# Tuning a nanobody against a PLP-dependent aminotransferase-family enzyme

Target sequence: PLIRAFEKIRNHFGMNRTAQVAALAALEDQQYLAQVVDQVRASRATIAGVAKDHGLTALPSATNFVTVDMGGTGDLARAMVAALARRGVFVRMPFVAPQDRCIRVSCGTDADMAVLAEHFGAALEDARGTAQG

Starting nanobody: QVQLQESGGGLVQAGGSLRLSCTASGRTSYVITMGWFRQAPGKEREFVATVKKISGTTDYADSVKGRFTISRDNAKNTVYLQMNSLKPEDTAVYYCAAARRAPYRLPEYYDYWGQGTQVTVSS

In silico complex, binder last:
């Protein structure tokens, strides 16, 4: 989305009147980017809060996702990914280290966070049951 | 469970201003939408304003647009309603409301409610 917005501005600089409109659009894009930063911060806090409410630890993050330590084995993390997916919540597992006990939850909209919050607990229960079996 | 505590109500002359506050406590990470409803004597509870946690998107009843402003401080789990240019018709008990989802304007979509705070606008 940011790259696309930048390409749009670049396309307008080819004309005098278009350049004037593009300059105003760039100022509005800076306000939009500030809003996106604020939204990401609020989304990260929501994800971390949901995890904490279920006794899990969210790792510090300044990115567009939150890493949540499941507090168990990789089987638990994989079961959680599957349980969330069955409920329409799509998360990933980390690539950087063989820490297969964590999941990564992307920041999202108010609707995305409501769905996450609604289903997180039930998914966790399912995951704990599956990982034991 | 989420508890909501309103403050800021009172008596004010027409044309005056009041600022209502509502602080949420408990399992507040699940609260996506906060807002205000009001109920005048003998009337049904009506929508006033809402604000969403992530987007910051606001919505207002037509009767209060341009006079009332809702805002939200996520760090404090607090929502504010700045009420300007108050009219006698604004006299009501104002209720803070919260939802775990992004509901529409109907009260039945809200999961949590405050005790209410009286606002009286004299002529």
């Amino acid at each position: 989305p940011l790259i696309r917005a930048f390409e749009k501005i670049r396309n307008h600089f080819g004309m005098n009147r278009t350049a004037q409109v593009a300059a105003l659009a760039a100022l509005e894009d800076q306000q939009y980017l500030a809003q996106v930063v604020d939204q990401v911060r609020a989304s990260r806090a929501t994800i971390a809060g949901v995890a904490k409410d279920h006794g899990l630890t969210a790792l510090p993050s300044a990115t567009n996702f939150v890493t949540v330590d499941m507090g168990g084995t990789g089987d638990l993390a994989r079961a959680m990914v599957a349980a969330l997916a069955r409920r329409g919540v799509f998360v990933r597992m980390p690539f950087v280290a063989p820490q297969d006990r964590c999941i990564r939850v992307s920041c999202g909209t108010d609707a995305d966070m409501a769905v996450l919050a609604e289903h997180f607990g039930a998914a966790l229960e399912d995951a704990r049951g599956t990982a034991q079996g | 469970q989420v508890q909501l505590q309103e403050s800021g109500g009172g008596l004010v002359q027409a044309g005056g201003s009041l600022r209502l506050s509502c602080t949420a406590s408990g399992r507040t990470s699940y609260v996506i939408t906060m807002g205000w409803f009001r109920q005048a004597p003998g009337k049904e509870r009506e929508f006033v304003a809402t604000v969403k946690k992530i987007s910051g998107t606001t919505d207002y009843a037509d009767s209060v647009k341009g006079r009332f402003t809702i805002s939200r401080d996520n760090a404090k789990n607090t929502v504010y309603l700045q009420m300007n240019s108050l009219k006698p018709e604004d006299t009501a008990v104002y209720y803070c409301a919260a939802a775990r989802r992004a509901p529409y304007r109907l009260p039945e979509y809200y999961d949590y409610w405050g005790q209410g705070t009286q606002v009286t606008v004299s002529s």

The target was a class I/II aminotransferase-fold, pyridoxal phosphate-dependent enzyme from Alphaproteobacteria, possibly just one domain of it. The site comprised a helical face from Gln39 to His54, a loop at Gly108 and Thr109, and a second helical stretch from Asp110 to Ala117. The nanobody initially met it with CDR1 (Ser29, Tyr30, Ile32) and CDR2 (Lys52, Lys53, Ile54, Ser55). Numbering is sequential along each chain, not an antibody scheme.

Nothing was measured: the structures were predicted, and every effect on binding reflects a model's assessment of the interface.

## CDR1 beside the target's Met113

The first step was I32M+P103E, and predicted affinity rose. In CDR1, Ile32 had rested against the target's Asp110, Met113 and Ala114, whereas methionine kept only the last two. Position 103 in CDR3 made no lasting contact as either proline or glutamate. A flexible side chain may have suited the nonpolar patch, but the contacts did not explain the gain. Both changes entered the best design so far.

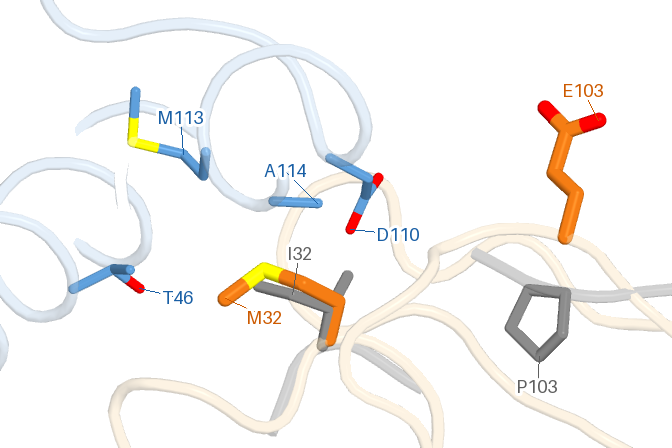
I32M+P103E near the target's Thr46, Asp110, Met113 and Ala114, with old side chains gray, new ones orange and target residues blue. In every panel, a dashed line is a polar contact in that particular model; a bond that most other predictions lack is treated as absent in the text.

## CDR1 and CDR2 across the two helices

With S29A+I54F, computed binding went down sharply. The nanobody's Ser29 now lay against the target's Gly49 and Val50, while Ile54 spanned the target's Gln39, Ala42, Ser43, Thr109, Asp110 and Met113. A rigid ring may have been too bulky there, but the variant could not be placed reliably, so its contacts were unknown.

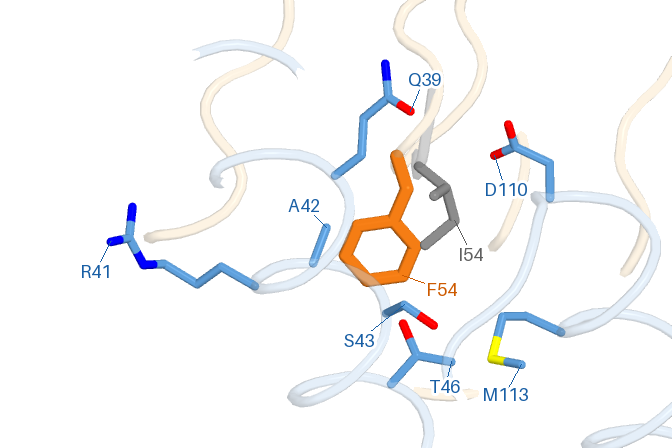
I54F laid onto the earlier pose, near the target's Gln39, Ala42, Ser43 and Met113.

R27Q+S55K made the modelled interface deteriorate badly, leaving no dependable placement. The nanobody's Arg27 had formed a salt bridge and a backbone hydrogen bond with the target's Asp53, and Ser55 had hydrogen-bonded to the target's Asp110. Glutamine could not supply that salt bridge, and lysine brought no evident rescue despite the nearby acid.

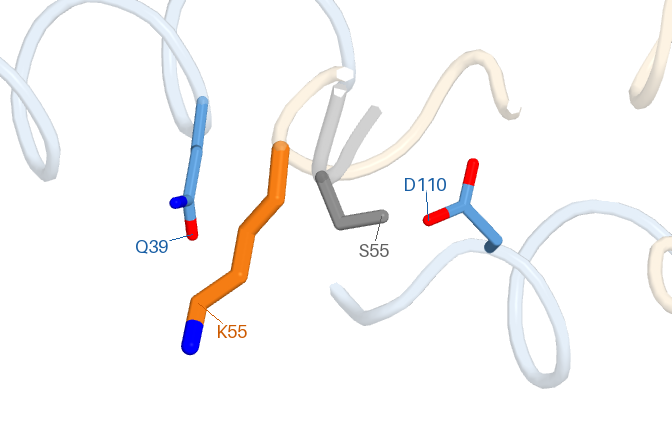
S55K overlaid on the earlier pose, beside the target's Gln39 and Asp110.

Predicted affinity fell steeply for Y30K+S55W, whose position was also uncertain. The nanobody's Tyr30 had leaned on the target's Asp53 and Ala117 and hydrogen-bonded to the target's His54. Lysine gave up that flat ring, while tryptophan put a very large one in place of a small polar group.

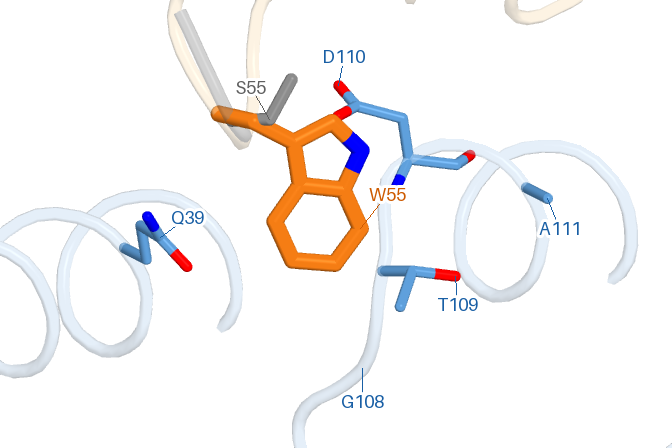
S55W on the earlier pose, by the target's Gln39 and Gly108 to Ala111.

The next step, S29L+S55G, sent computed binding far down, with no trustworthy structure. Leucine may have crowded the target's helix at Gly49, and glycine removed the Ser55 hydroxyl while probably loosening CDR2.

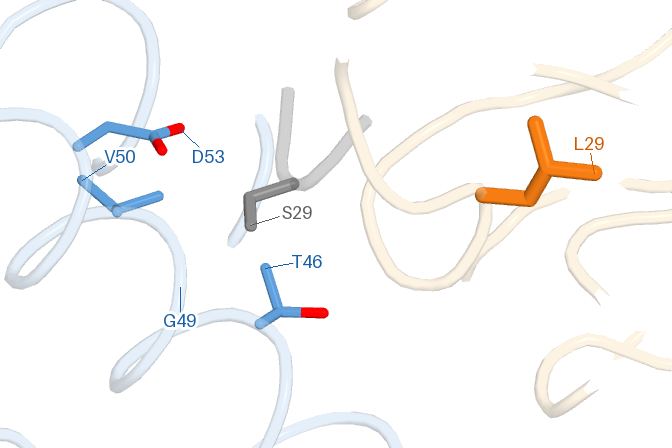
S29L superimposed on the earlier pose, facing the target's Thr46, Gly49, Val50 and Asp53.

For Y30F+I54T, the modelled interface deteriorated severely and the nanobody's placement was unresolved. Phenylalanine lacked the hydroxyl that had presumably reached the target's His54, and threonine offered less nonpolar surface than isoleucine. Either loss could have been responsible.

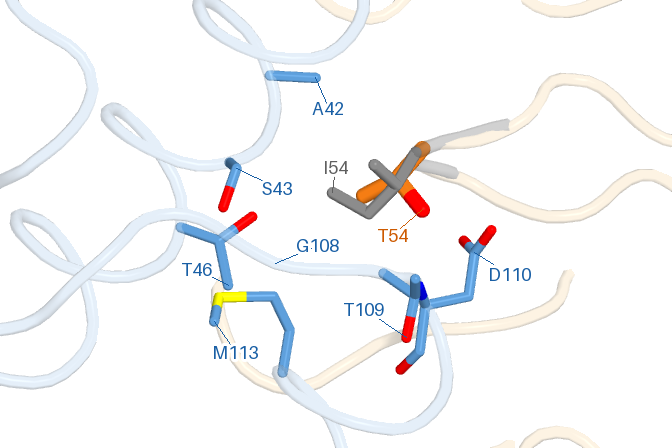
I54T on the earlier pose, near the target's Ala42, Ser43, Asp110 and Met113.

## Around the target's Asp53 and Asp110

R27N+K52N brought a large fall in predicted affinity, again without a reliable pose. The nanobody's Lys52 had lain against the target's Asp110, so this step removed a positive charge beside each of the two aspartates, plausibly weakening the attraction at both.

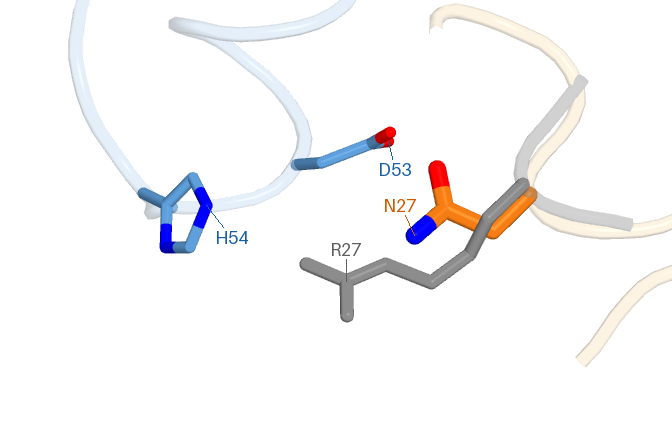
R27N laid onto the earlier pose, next to the target's Asp53 and His54.

Under R27K+S29T, computed binding also went down heavily, and no contacts could be assigned. Lysine preserved the charge but lacked arginine's forked hydrogen-bonding group, while threonine added a methyl close to the target's Gly49. Keeping the general chemistry was not enough for this pair.

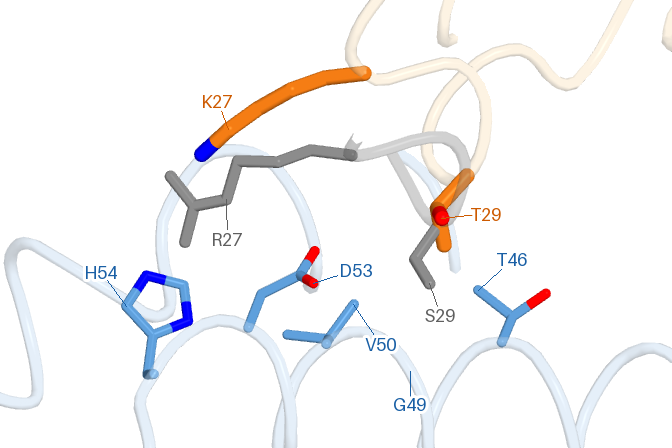
R27K+S29T near the target's Gly49, Val50, Asp53 and His54.

K52M+S55P left the modelled interface much poorer and its geometry in doubt. Methionine dropped the charge beside the target's Asp110. Proline had neither a hydroxyl nor a backbone NH, so it may have disrupted the hydrogen bonds from Ser55 to that residue.

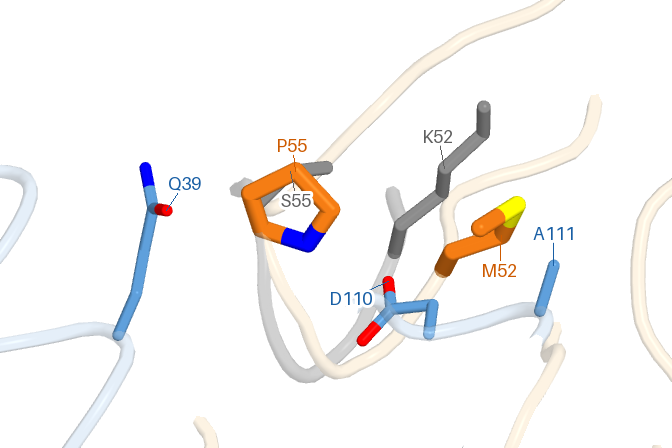
K52M+S55P beside the target's Gln39, Asp110 and Ala111.

Predicted affinity dropped a long way with S29M+I54H, which the model could not dock convincingly. Methionine needed more room than serine against the target's helix, and histidine put a polar ring where isoleucine had covered the target's Ala42 and Met113.

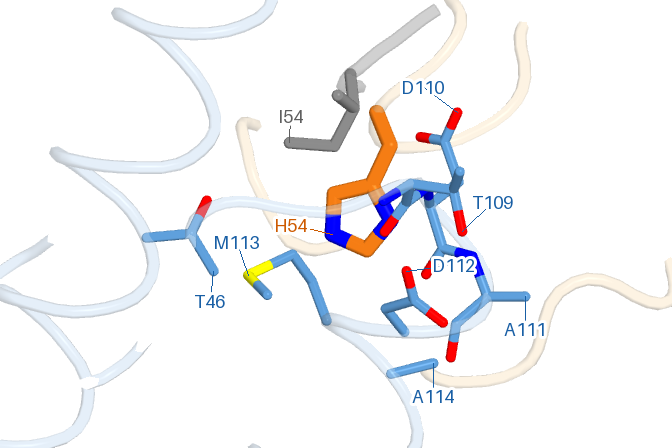
I54H overlaid on the earlier pose, near the target's Thr46, Thr109, Asp110 and Met113.

After R27A+S55N, computed binding went down drastically, with no settled pose. Alanine could not form the salt bridge to the target's Asp53. Asparagine could in principle still hydrogen-bond to the target's Asp110, but its own effect could not be separated.

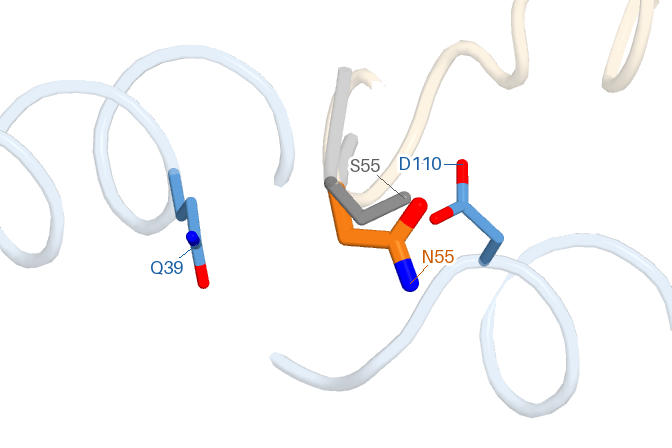
S55N on the earlier pose, with the target's Gln39 and Asp110.

K53Y+I54F caused a large deterioration of the modelled interface, and placement was again unreliable. The nanobody's Lys53 had hydrogen-bonded to the target's Thr46 and made a backbone hydrogen bond with the target's Asp110. Two adjacent rings may have kept CDR2 from sitting that close.

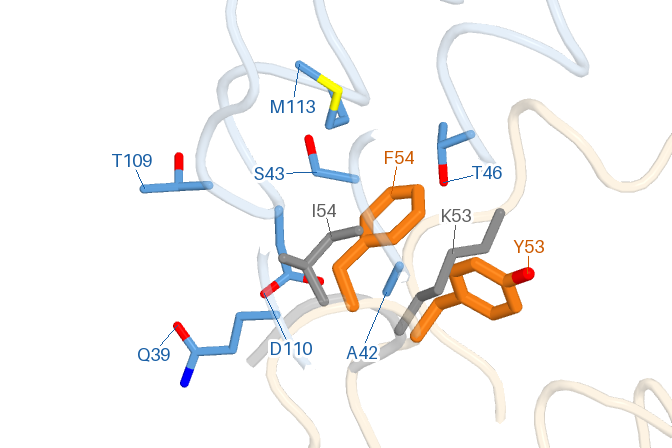
K53Y+I54F superimposed on the earlier pose, near the target's Ala42, Thr46, Asp110 and Met113.

## The CDR3 edge and the neighbouring loops

With I54T+R100L, predicted affinity fell greatly, although contacts could still be read. Thr54 kept the backbone hydrogen bond to the target's Asp110 and added another, but lost isoleucine's packing against the target's Gln39, Ala42, Ser43, Thr109 and Met113. Position 100 in CDR3 only grazed the target's Ala114, before and after. The likeliest reading was that one hydrogen bond could not replace broad packing.

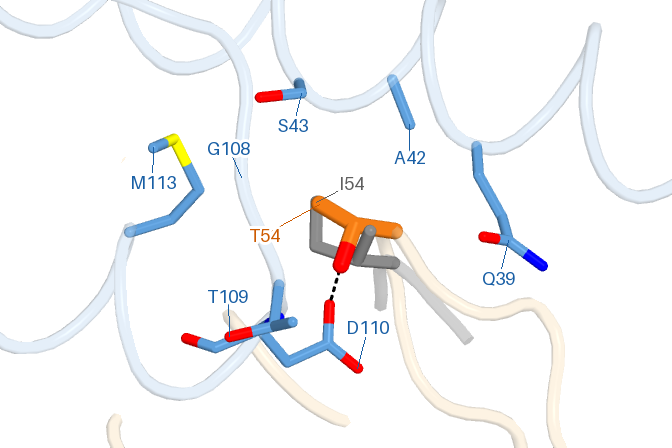
I54T near the target's Gln39, Ala42, Ser43, Asp110 and Met113.

S55G+R100Y pushed computed binding far down and gave no credible pose. Since the nanobody's Arg100 had hardly any contact to lose, suspicion fell on glycine beside the target's Asp110, though an indirect CDR3 effect remained possible.

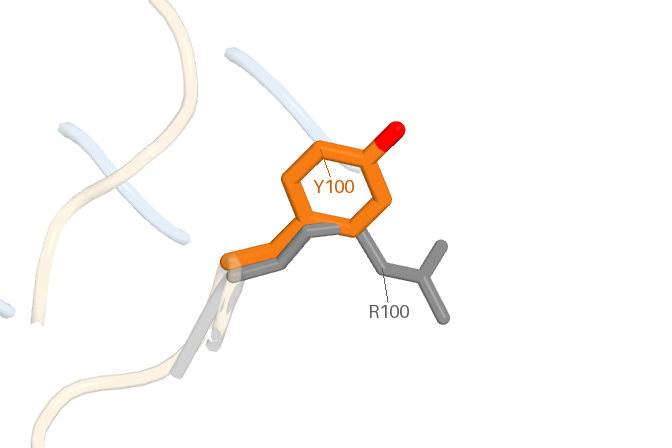
R100Y laid onto the earlier pose, with no target residue close enough to draw.

The modelled interface deteriorated greatly with R27L+S29Y, leaving the binding mode unclear. Leucine could not pair with the charge of the target's Asp53, and tyrosine was probably too large for the space over the target's Gly49.

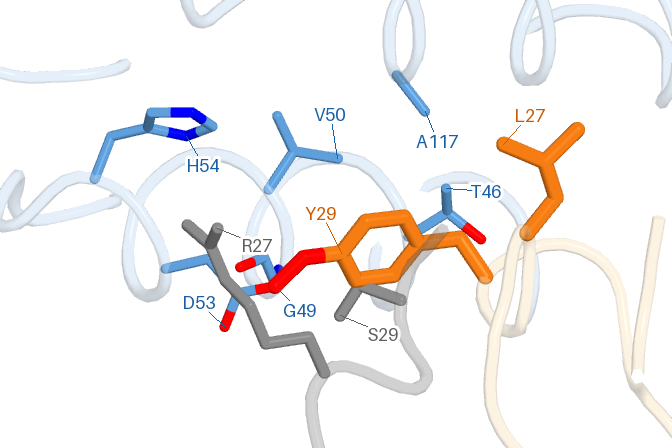
R27L+S29Y near the target's Gly49, Val50, Asp53 and His54.

## The surface from Thr46 to Ala117 on the target

For M32F+S55E, predicted affinity rose. Where Met32 had touched only the target's Met113 and Ala114, Phe32 also reached Thr46, Asp110 and Ala117, apparently bridging the helices. Glu55 lay against the target's Thr109 and hydrogen-bonded to the backbone of Asp110, which may have offset having two negative charges close together. The nanobody's Tyr30 and Lys53 also gained packing, against the target's Val50 and Thr46 respectively. Neither change could be credited alone, and both joined the best design so far.

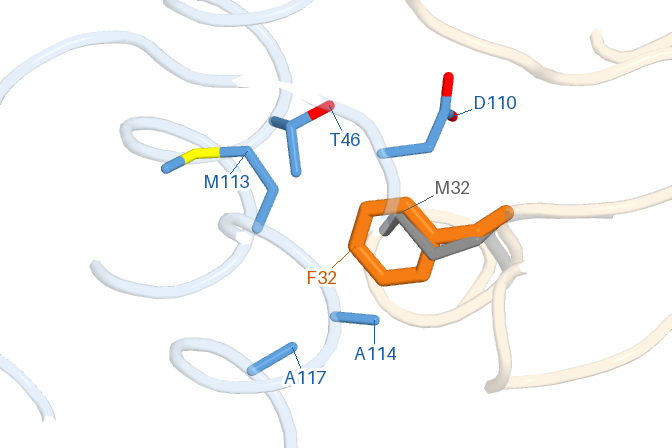
M32F among the target's Thr46, Asp110, Met113, Ala114 and Ala117.

F32I+R100E made computed binding go down. Ile32 kept the target's Asp110, Met113 and Ala114 but lost Thr46 and Ala117, and the nanobody's Lys53 no longer packed against Thr46. Glu100, like arginine, merely brushed the target's Ala114. This suggested that the ring mattered, although the charge reversal could also have contributed.

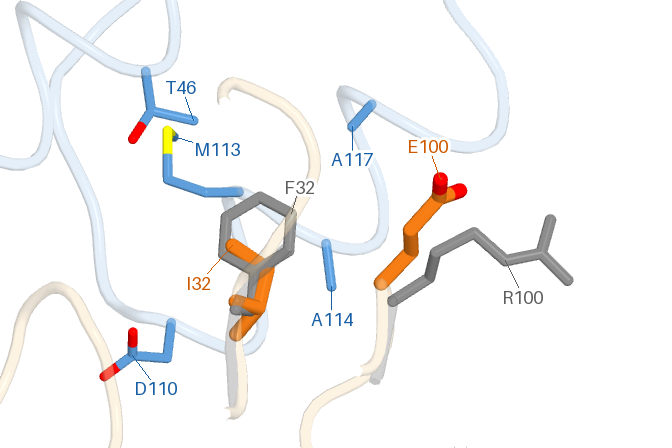
F32I+R100E near the target's Thr46, Asp110, Met113, Ala114 and Ala117.

## What this target wants

The best design overall carried I32F+S55E+P103E relative to the start. Its predicted affinity was far higher, though the modelled interface was only moderately confident.

Final nanobody: QVQLQESGGGLVQAGGSLRLSCTASGRTSYVFTMGWFRQAPGKEREFVATVKKIEGTTDYADSVKGRFTISRDNAKNTVYLQMNSLKPEDTAVYYCAAARRAEYRLPEYYDYWGQGTQVTVSS

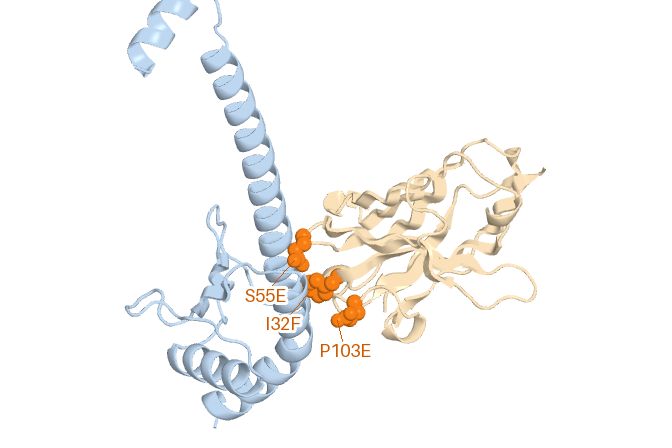
The final complex, with the target pale blue, the nanobody pale orange and side chains that differ from the start as orange spheres.

The predictions favored two hydrophobic anchors on the nanobody: an aromatic ring at 32 reaching from the target's Thr46 to Ala117, and isoleucine at 54 covering the target's Ala42 and Met113. Around them, they favored a small serine at 29, tyrosine at 30 for the target's His54, and lysines at 52 and 53 near the target's Asp110. Position 55 did best as glutamate, hydrogen-bonded to that residue's backbone. Arg27 was worth keeping, although its salt bridge was not among the final contacts. CDR3 contributed little directly, apart from Ala102 against the target's Asp110 and Ala111.

The predictions disfavored bulk at 29, rings or threonine at 54, glycine or proline at 55, and loss of the positive charges in CDR1 and CDR2. Because every change came with a partner, these preferences were inferred from pairs and were not established position by position.